Student: The target is transcription elongation factor GreA from Candidatus Buchananbacteria.

Target sequence: MTAAKFAELSAELSRLVKTQPEAAAEVGRQAEMGDRSDNAGYAAAKARLRWMNDRIDELTNMLKRAVIIKPSATGRVGLGSMVTVEIAGRQKTFQILGSQETSPGEGIISQHSPIGAALLGKTAGETAKIKLKTGAAEYKIVKIE

Starting minibinder: DEELEDLKIKIASLDPNSPNFAYEARKIKRDLKDLQRKFKKEPGGGNPSRRRRRRRLIRRVREAMLELEEIASQ

Folding the sequences together gives this model.
């Protein structure tokens, strides 16, 4: 990733870490407001907290493993690129590195993985399609850094 | 379900040439099994719409497990 991207992700991580206690407290407040079995406020609070914790974990691991590179002159996905995609209405960020450096649970994928291979050479706005036994999955590229 | 979509993304992120492949595949398999148990325990009630969704989710988890096993058997 670029130095600018590293700083951007570090700032997002800091913001999430600062707000996570409030999200956790909101789950507790909703849990105390009566019957929990059909409480939309409780379900929404839990979903937000889960998203925050997952994003914090993702950012923490990406920043630990970050390789600082020069910005790509081509605007295309290459080795070392940070690629943000949209899948099922959610955004997910990958870094494409070598096979020795992969950690799928941490968003670090190789150019030889199905997702990595499909993303290589593409530009923002393009859709990377992969074929799984269970059907095709489409990853729309939102940005490349 | 977002959990299932995340696990499918992880399966598509696997690299058979990675030294961590077997470890990562086992982690994904464990998480799929946990998710399957969660869906099987969900009450369907008398609501046909919820029962159809539950059955669809269980089927999709099974399909993801088969995909993972096929990749891991290489």
């Amino acid at each position: 990733m670029t130095a600018a991207k590293f700083a951007e992700l570090s700032a997002e991580l800091s913001r999430l870490v600062k707000t996570q206690p409030e999200a956790a407290a909101e789950v507790g407040r909703q849990a105390e407001m009566g019957d929990r079995s059909d409480n939309a406020g409780y379900a929404a609070a839990k979903a937000r907290l889960r998203w925050m914790n997952d994003r914090i974990d993702e950012l923490t691991n990406m920043l630990k493993r970050a390789v600082i590179i020069k910005p790509s002159a081509t605007g295309r996905v290459g080795l070392g690129s940070m690629v943000t995609v949209e899948i099922a209405g959610r955004q997910k960020t990958f870094q494409i590195l070598g096979s020795q450096e992969t950690s799928p649970g941490e968003g670090i994928i190789s150019q030889h993985s199905p997702i990595g291979a499909a993303l290589l050479g593409k530009t923002a706005g393009e859709t990377a399609k992969i074929k799984l036994k269970t059907g095709a999955a489409e990853y729309k590229i939102v940005k490349i850094e | 379900d977002e959990e299932l979509e995340d696990l499918k993304i992880k399966i598509a992120s696997l690299d058979p040439n990675s030294p961590n492949f077997a470890y990562e595949a086992r982690k994904i398999k464990r998480d799929l099994k946990d998710l399957q148990r969660k869906f099987k325990k969900e009450p369907g009630g008398g609501n046909p719409s919820r029962r159809r969704r539950r059955r669809r989710l269980i089927r999709r988890v099974r399909e993801a497990m088969l995909e993972l096993e096929e990749i891991a058997s290489q």

Tutor: All structures and outcomes here are computed predictions, and none comes from an experiment.

Student: What happens with Ile9Lys and Ser18Thr in the binder?

Tutor: The design scores far below the starting baseline, and no reliable binding mode emerges. Originally Ile9, in helix 1, rests against the target's Phe94, while the loop residue Ser18 hydrogen-bonds to the target's Thr102 and Ser99 backbone. A charge beside an aromatic ring could be costly, but either substitution may be responsible.

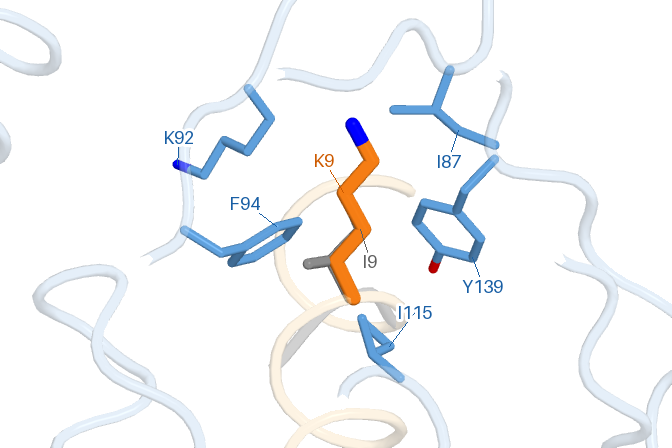
Ile9Lys overlaid on the earlier pose near Lys92, Phe94 and Tyr139, with the old side chain gray, the new one orange and target residues blue. These views use one predicted model apiece and draw its polar contacts as dashes; the text counts only contacts that most of the models share.

Student: And Asp15Leu with Glu67Leu?

Tutor: That pair is computed to be strongly unfavorable, again without a dependable placement. In the baseline, the loop's Asp15 hydrogen-bonds to target Ser99 and Ser110, and Glu67, in helix 3, to the backbone of target Lys133. Leucine's side chain can supply neither bond.

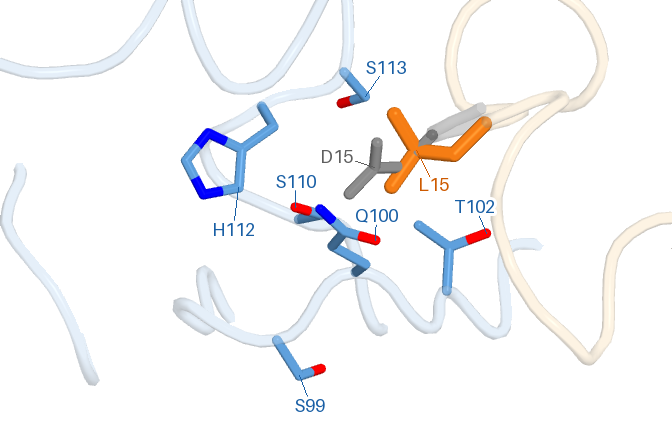
Asp15Leu beside target Ser99, Ser110 and His112.

Student: How about Glu2Pro and Lys10Gln, both in helix 1?

Tutor: Together they are expected to help, and they enter the baseline. Pro2 only grazes the target's Arg90, which Glu2 lay against, while Gln10 adds target Pro104 to the Gly105 contact Lys10 had. Neutral glutamine may suit that uncharged patch, and proline is often tolerated at a helix's start, but their contributions can't be separated.

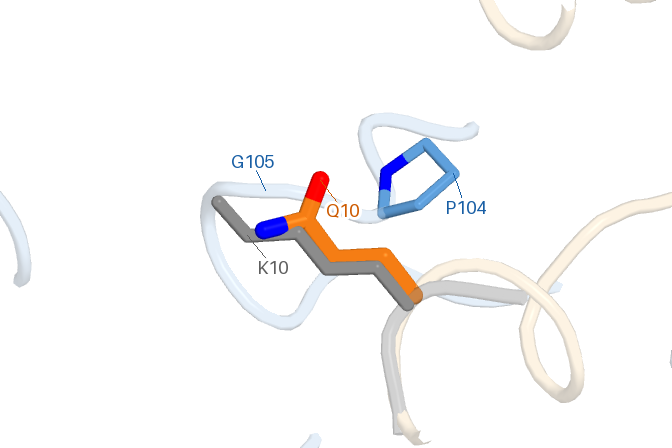
Lys10Gln with target Pro104 and Gly105.

Student: What do Ala12Met and Asp15Tyr do?

Tutor: They score below the baseline. Met12, in helix 1, keeps alanine's backbone hydrogen bond with target Ile115 and also reaches target Ile130 and Leu132. Tyr15 lies against the target's Ser110, His112 and Ser113, but aspartate's hydrogen bonds disappear, as do those of binder Ser18. The added nonpolar contact apparently doesn't compensate.

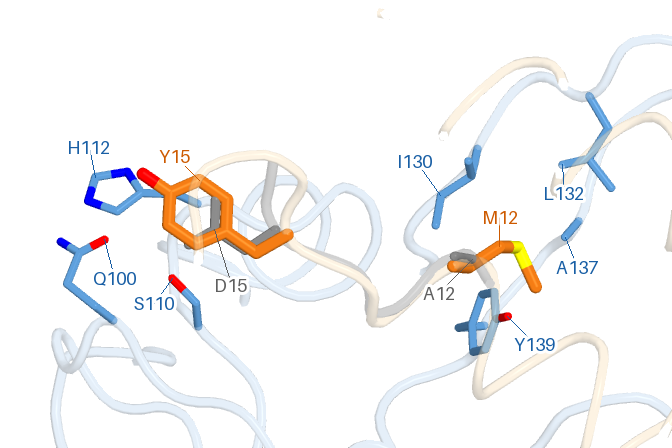
Ala12Met and Asp15Tyr among target Ser110, His112, Ile130 and Leu132.

Student: What about Glu5Ile with Leu66Ile?

Tutor: This design scores above the baseline and replaces it. In helix 1, Glu5 only skimmed the target's Arg90, and Ile5 lightly brushes both that and target Ala88. In helix 3, Ile66 settles against target Thr134, where Leu66 had no lasting contact. Modest nonpolar contact at either edge could explain the gain.

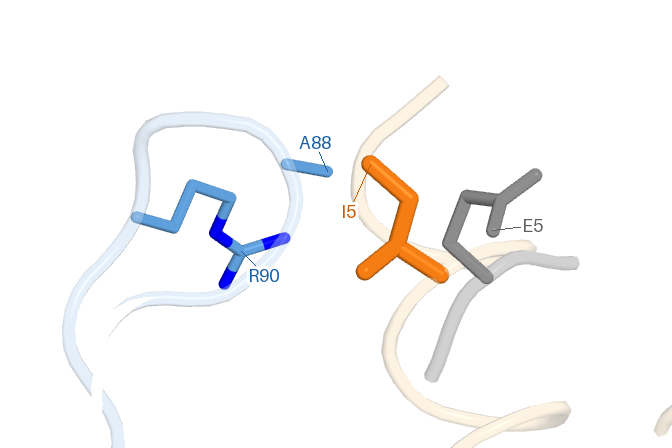
Glu5Ile near target Ala88 and Arg90.

Student: Does Ser13Gly alone matter?

Tutor: It scores about level with the baseline, so serine stays. Ser13, in helix 1, leans on the target's Pro104, whereas glycine makes faint contact with it and with target Ile109, Ser113 and Ile115. The hydroxyl seems dispensable.

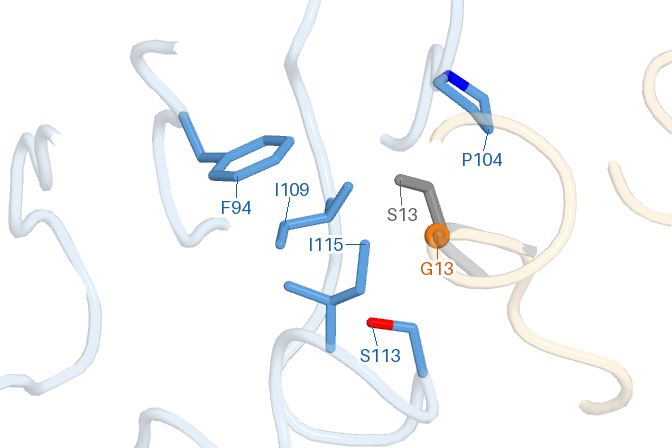
Ser13Gly amid target Pro104, Ile109, Ser113 and Ile115.

Student: And Ile66Leu with Glu67Lys?

Tutor: These are expected to hurt. The restored leucine lets go of target Thr134, and Lys67 loses glutamate's hydrogen bond to that threonine and its contact with target Leu132. A positive charge near the target's Lys133 may add to the cost, though neither substitution is isolated.

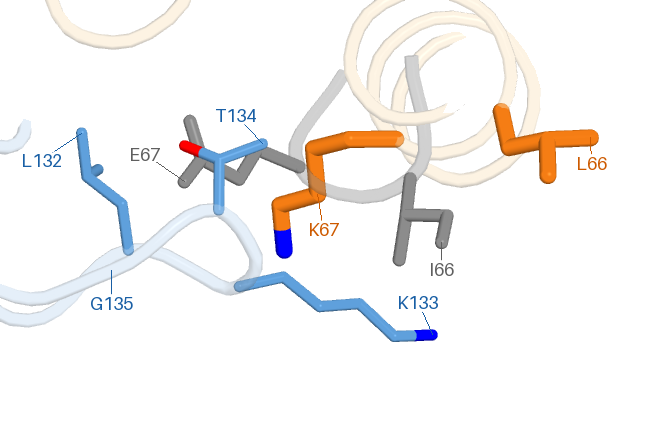
Ile66Leu and Glu67Lys opposite target Leu132, Lys133 and Thr134.

Student: How does Ile9Lys fare alongside Glu63His?

Tutor: The design falls far below the baseline, with no trustworthy placement. Baseline Ile9 nestles against target Phe94 and Tyr139, and Glu63, in helix 3, meets target Thr134. Both designs containing Lys9 behave this way, suggesting that the aromatic patch prefers a hydrophobic partner, although each carries another substitution.

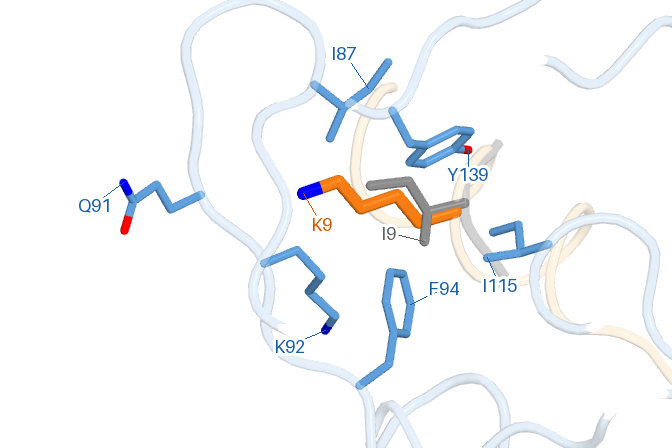
Ile9Lys overlaid on the earlier pose beside target Phe94 and Tyr139.

Student: What comes of Glu24Ile and Glu63Asp?

Tutor: They are computed to be very unfavorable. Ile24, in helix 2, touches the target's Pro104 as glutamate did, while the shorter Asp63 hardly reaches target Thr134. The binder's loop also loses contact with target His112. These shifts don't readily explain so large a drop.

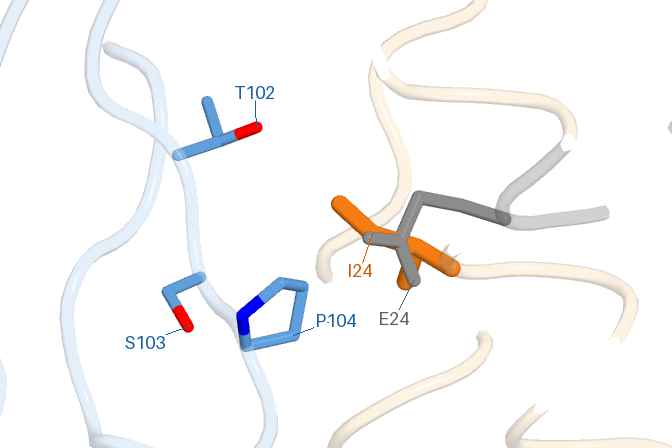
Glu24Ile next to target Thr102, Ser103 and Pro104.

Student: And Glu24Arg with Glu67Gln?

Tutor: Those are expected to hurt badly. Arg24 still meets target Pro104 and adds Ser103, but brings its positive charge close to the target's Arg65. Gln67 keeps target Leu132 yet loses the hydrogen bond to Thr134. Repulsion, the lost bond or both could be responsible.

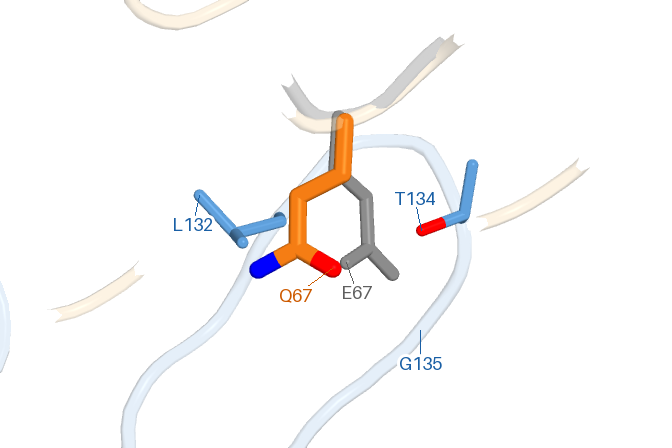
Glu67Gln by target Leu132, Thr134 and Gly135.

Student: What does Ser18Arg do by itself?

Tutor: It scores below the baseline. Arg18 retains the hydrogen bond to the target's Ser99 backbone but not the one to Thr102, and binder Asp15 loses its own bond to Ser99. The bulky side chain may be disturbing its neighbor's hold.

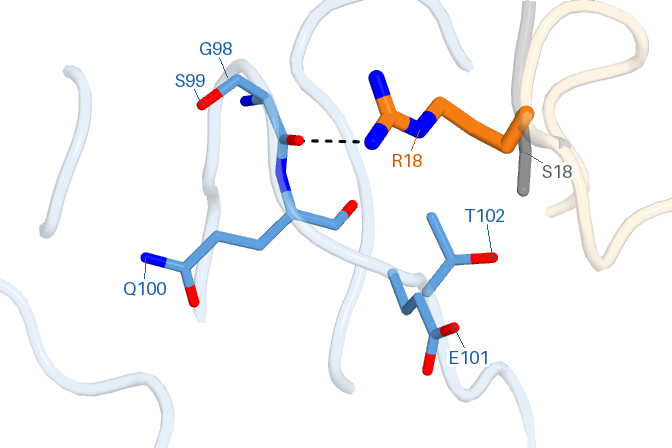
Ser18Arg along target Ser99, Gln100 and Thr102.

Student: How about Ile5Phe with Asp15Leu?

Tutor: The combination is computed to be highly unfavorable, and its position on the target is uncertain. Ile5 had only light contact with target Ala88 and Arg90, whereas Asp15 bonded to target Ser99 and Ser110. Losing those bonds is the likelier cause, though phenylalanine's bulk may contribute.

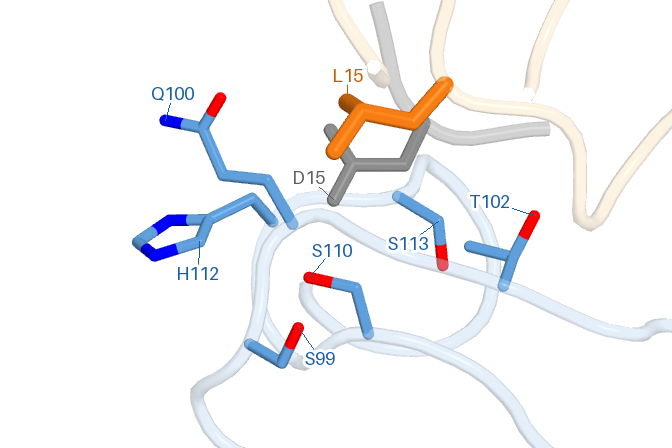
Asp15Leu facing target Ser99, Ser110 and His112.

Student: What about Glu67Asp alone?

Tutor: It is computed to be favorable and joins the baseline. Asp67 preserves glutamate's contacts with target Leu132 and Thr134, including the hydrogen bond to Thr134, and adds bonds to the backbone of Lys133 and Thr134. Binder Ile66 now touches target Lys133 too. The shorter side chain seems to present the same charge at a better distance for this target loop.

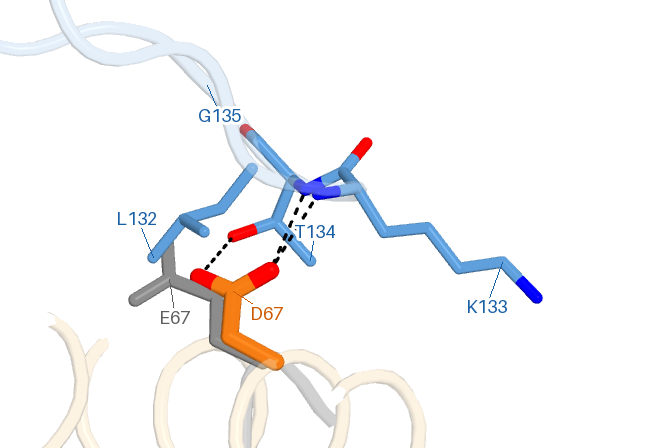
Glu67Asp with target Leu132, Lys133 and Thr134.

Student: And Asp6Trp with Asp15Asn?

Tutor: That design scores far below the baseline. Trp6, in helix 1, lies against target Lys92 and Gly105 but forfeits aspartate's salt bridge to Lys92. Asn15 trades the bonds with target Ser99 and Ser110 for one to the Gln100 backbone. Either negative charge may matter.

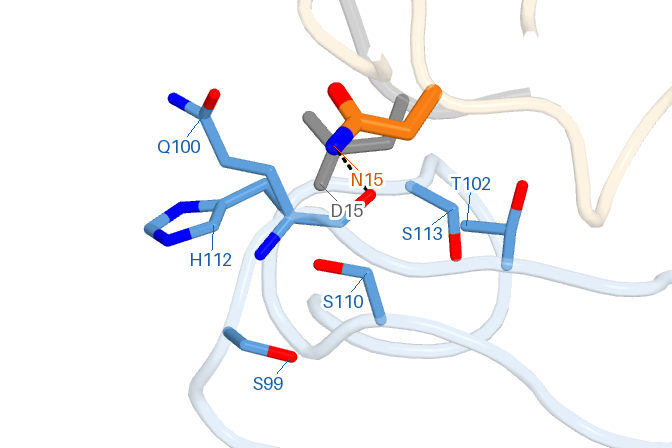
Asp15Asn near target Ser99, Gln100 and Ser110.

Student: What is the effect of Ser18Ala?

Tutor: It is computed to be roughly neutral and isn't kept. Ala18 touches target Ser99 without serine's hydrogen bonds, while binder Asn20 picks up bonds to target Thr102. Since Asn20 also bonds there in the Arg18 design, the difference may be that small alanine leaves binder Asp15's hydrogen bonds intact.

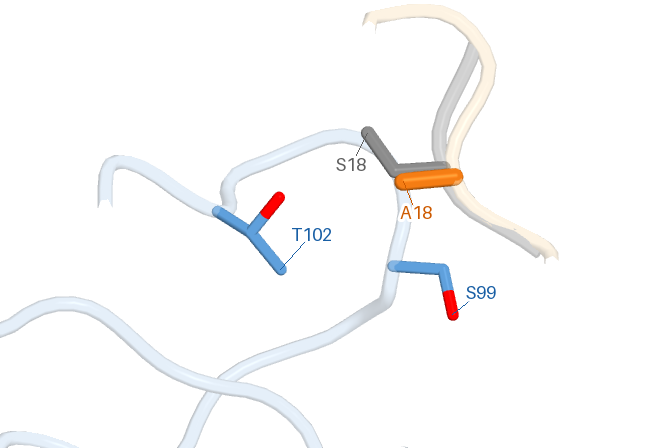
Ser18Ala beside target Ser99 and Thr102.

Student: How do Ile5Leu and Ser13Glu compare?

Tutor: Together they are expected to hurt. Leu5 adds target Ala88 to isoleucine's Arg90 contact. Glu13 extends beyond target Pro104 to Phe94 and Ile109, and bonds to the backbone of Gly105 and Gly107. The added contacts don't explain the decline, though burying a charge among nonpolar residues might.

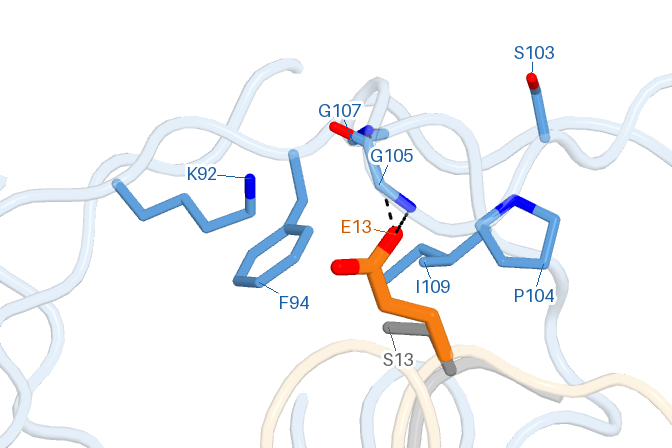
Ser13Glu among target Phe94, Pro104, Gly105, Gly107 and Ile109.

Student: And Asp15Glu?

Tutor: It scores below the baseline. Glu15 keeps aspartate's charge and its hydrogen bonds to target Ser99 and Ser110, but binder Ser18 loses its bond to the Ser99 backbone. Alanine at 18 does without that bond, so the cost more likely comes from fitting a longer side chain into the loop.

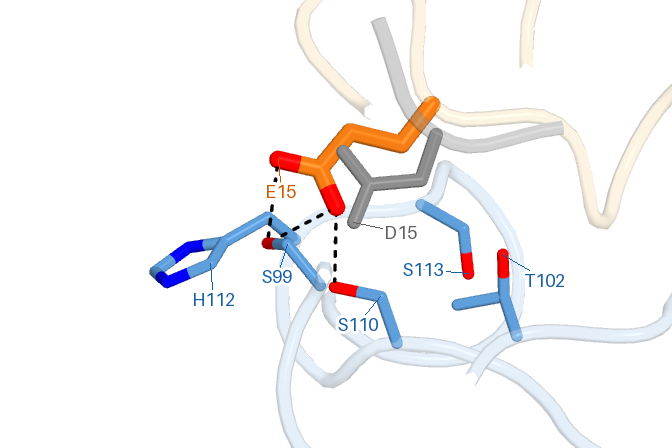
Asp15Glu with target Ser99, Ser110 and His112.

Student: Which design is best overall?

Tutor: The one carrying Glu2Pro, Glu5Ile, Lys10Gln, Leu66Ile and Glu67Asp. It scores far above the start, with a confidently predicted interface.

Its sequence: DPELIDLKIQIASLDPNSPNFAYEARKIKRDLKDLQRKFKKEPGGGNPSRRRRRRRLIRRVREAMIDLEEIASQ

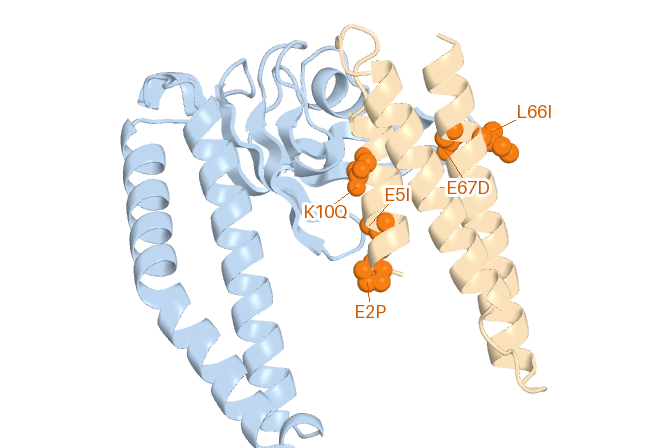
The whole final complex, with the target pale blue, the binder pale orange and side chains that differ from the start as orange spheres.

Student: What does this target want from a binder?

Tutor: The predictions favor short acidic side chains at binder positions 15 and 67. Asp15 bonds to the target's Ser99 and Ser110, and Asp67 to the backbone of its Lys133 and Thr134. At both, aspartate outscores glutamate in a direct comparison.

With less certainty, since they change only in pairs, the predictions favor hydrophobic Ile9 against target Phe94 and Tyr139, acidic Asp6 beside target Lys92, and Gln10 and Glu24 at target Pro104. The same goes for Ile5 by target Arg90, and Glu63 and Ile66 at target Thr134. Binder Ala12 holds a backbone hydrogen bond with target Ile115, and positions 13 and 18 appear content with small side chains.

The predictions argue against replacing Asp15, putting arginine at 18 and, more tentatively, placing positive charge at 9, 24 or 67 or glutamate at 13. Extra contacts alone don't ensure better predicted binding.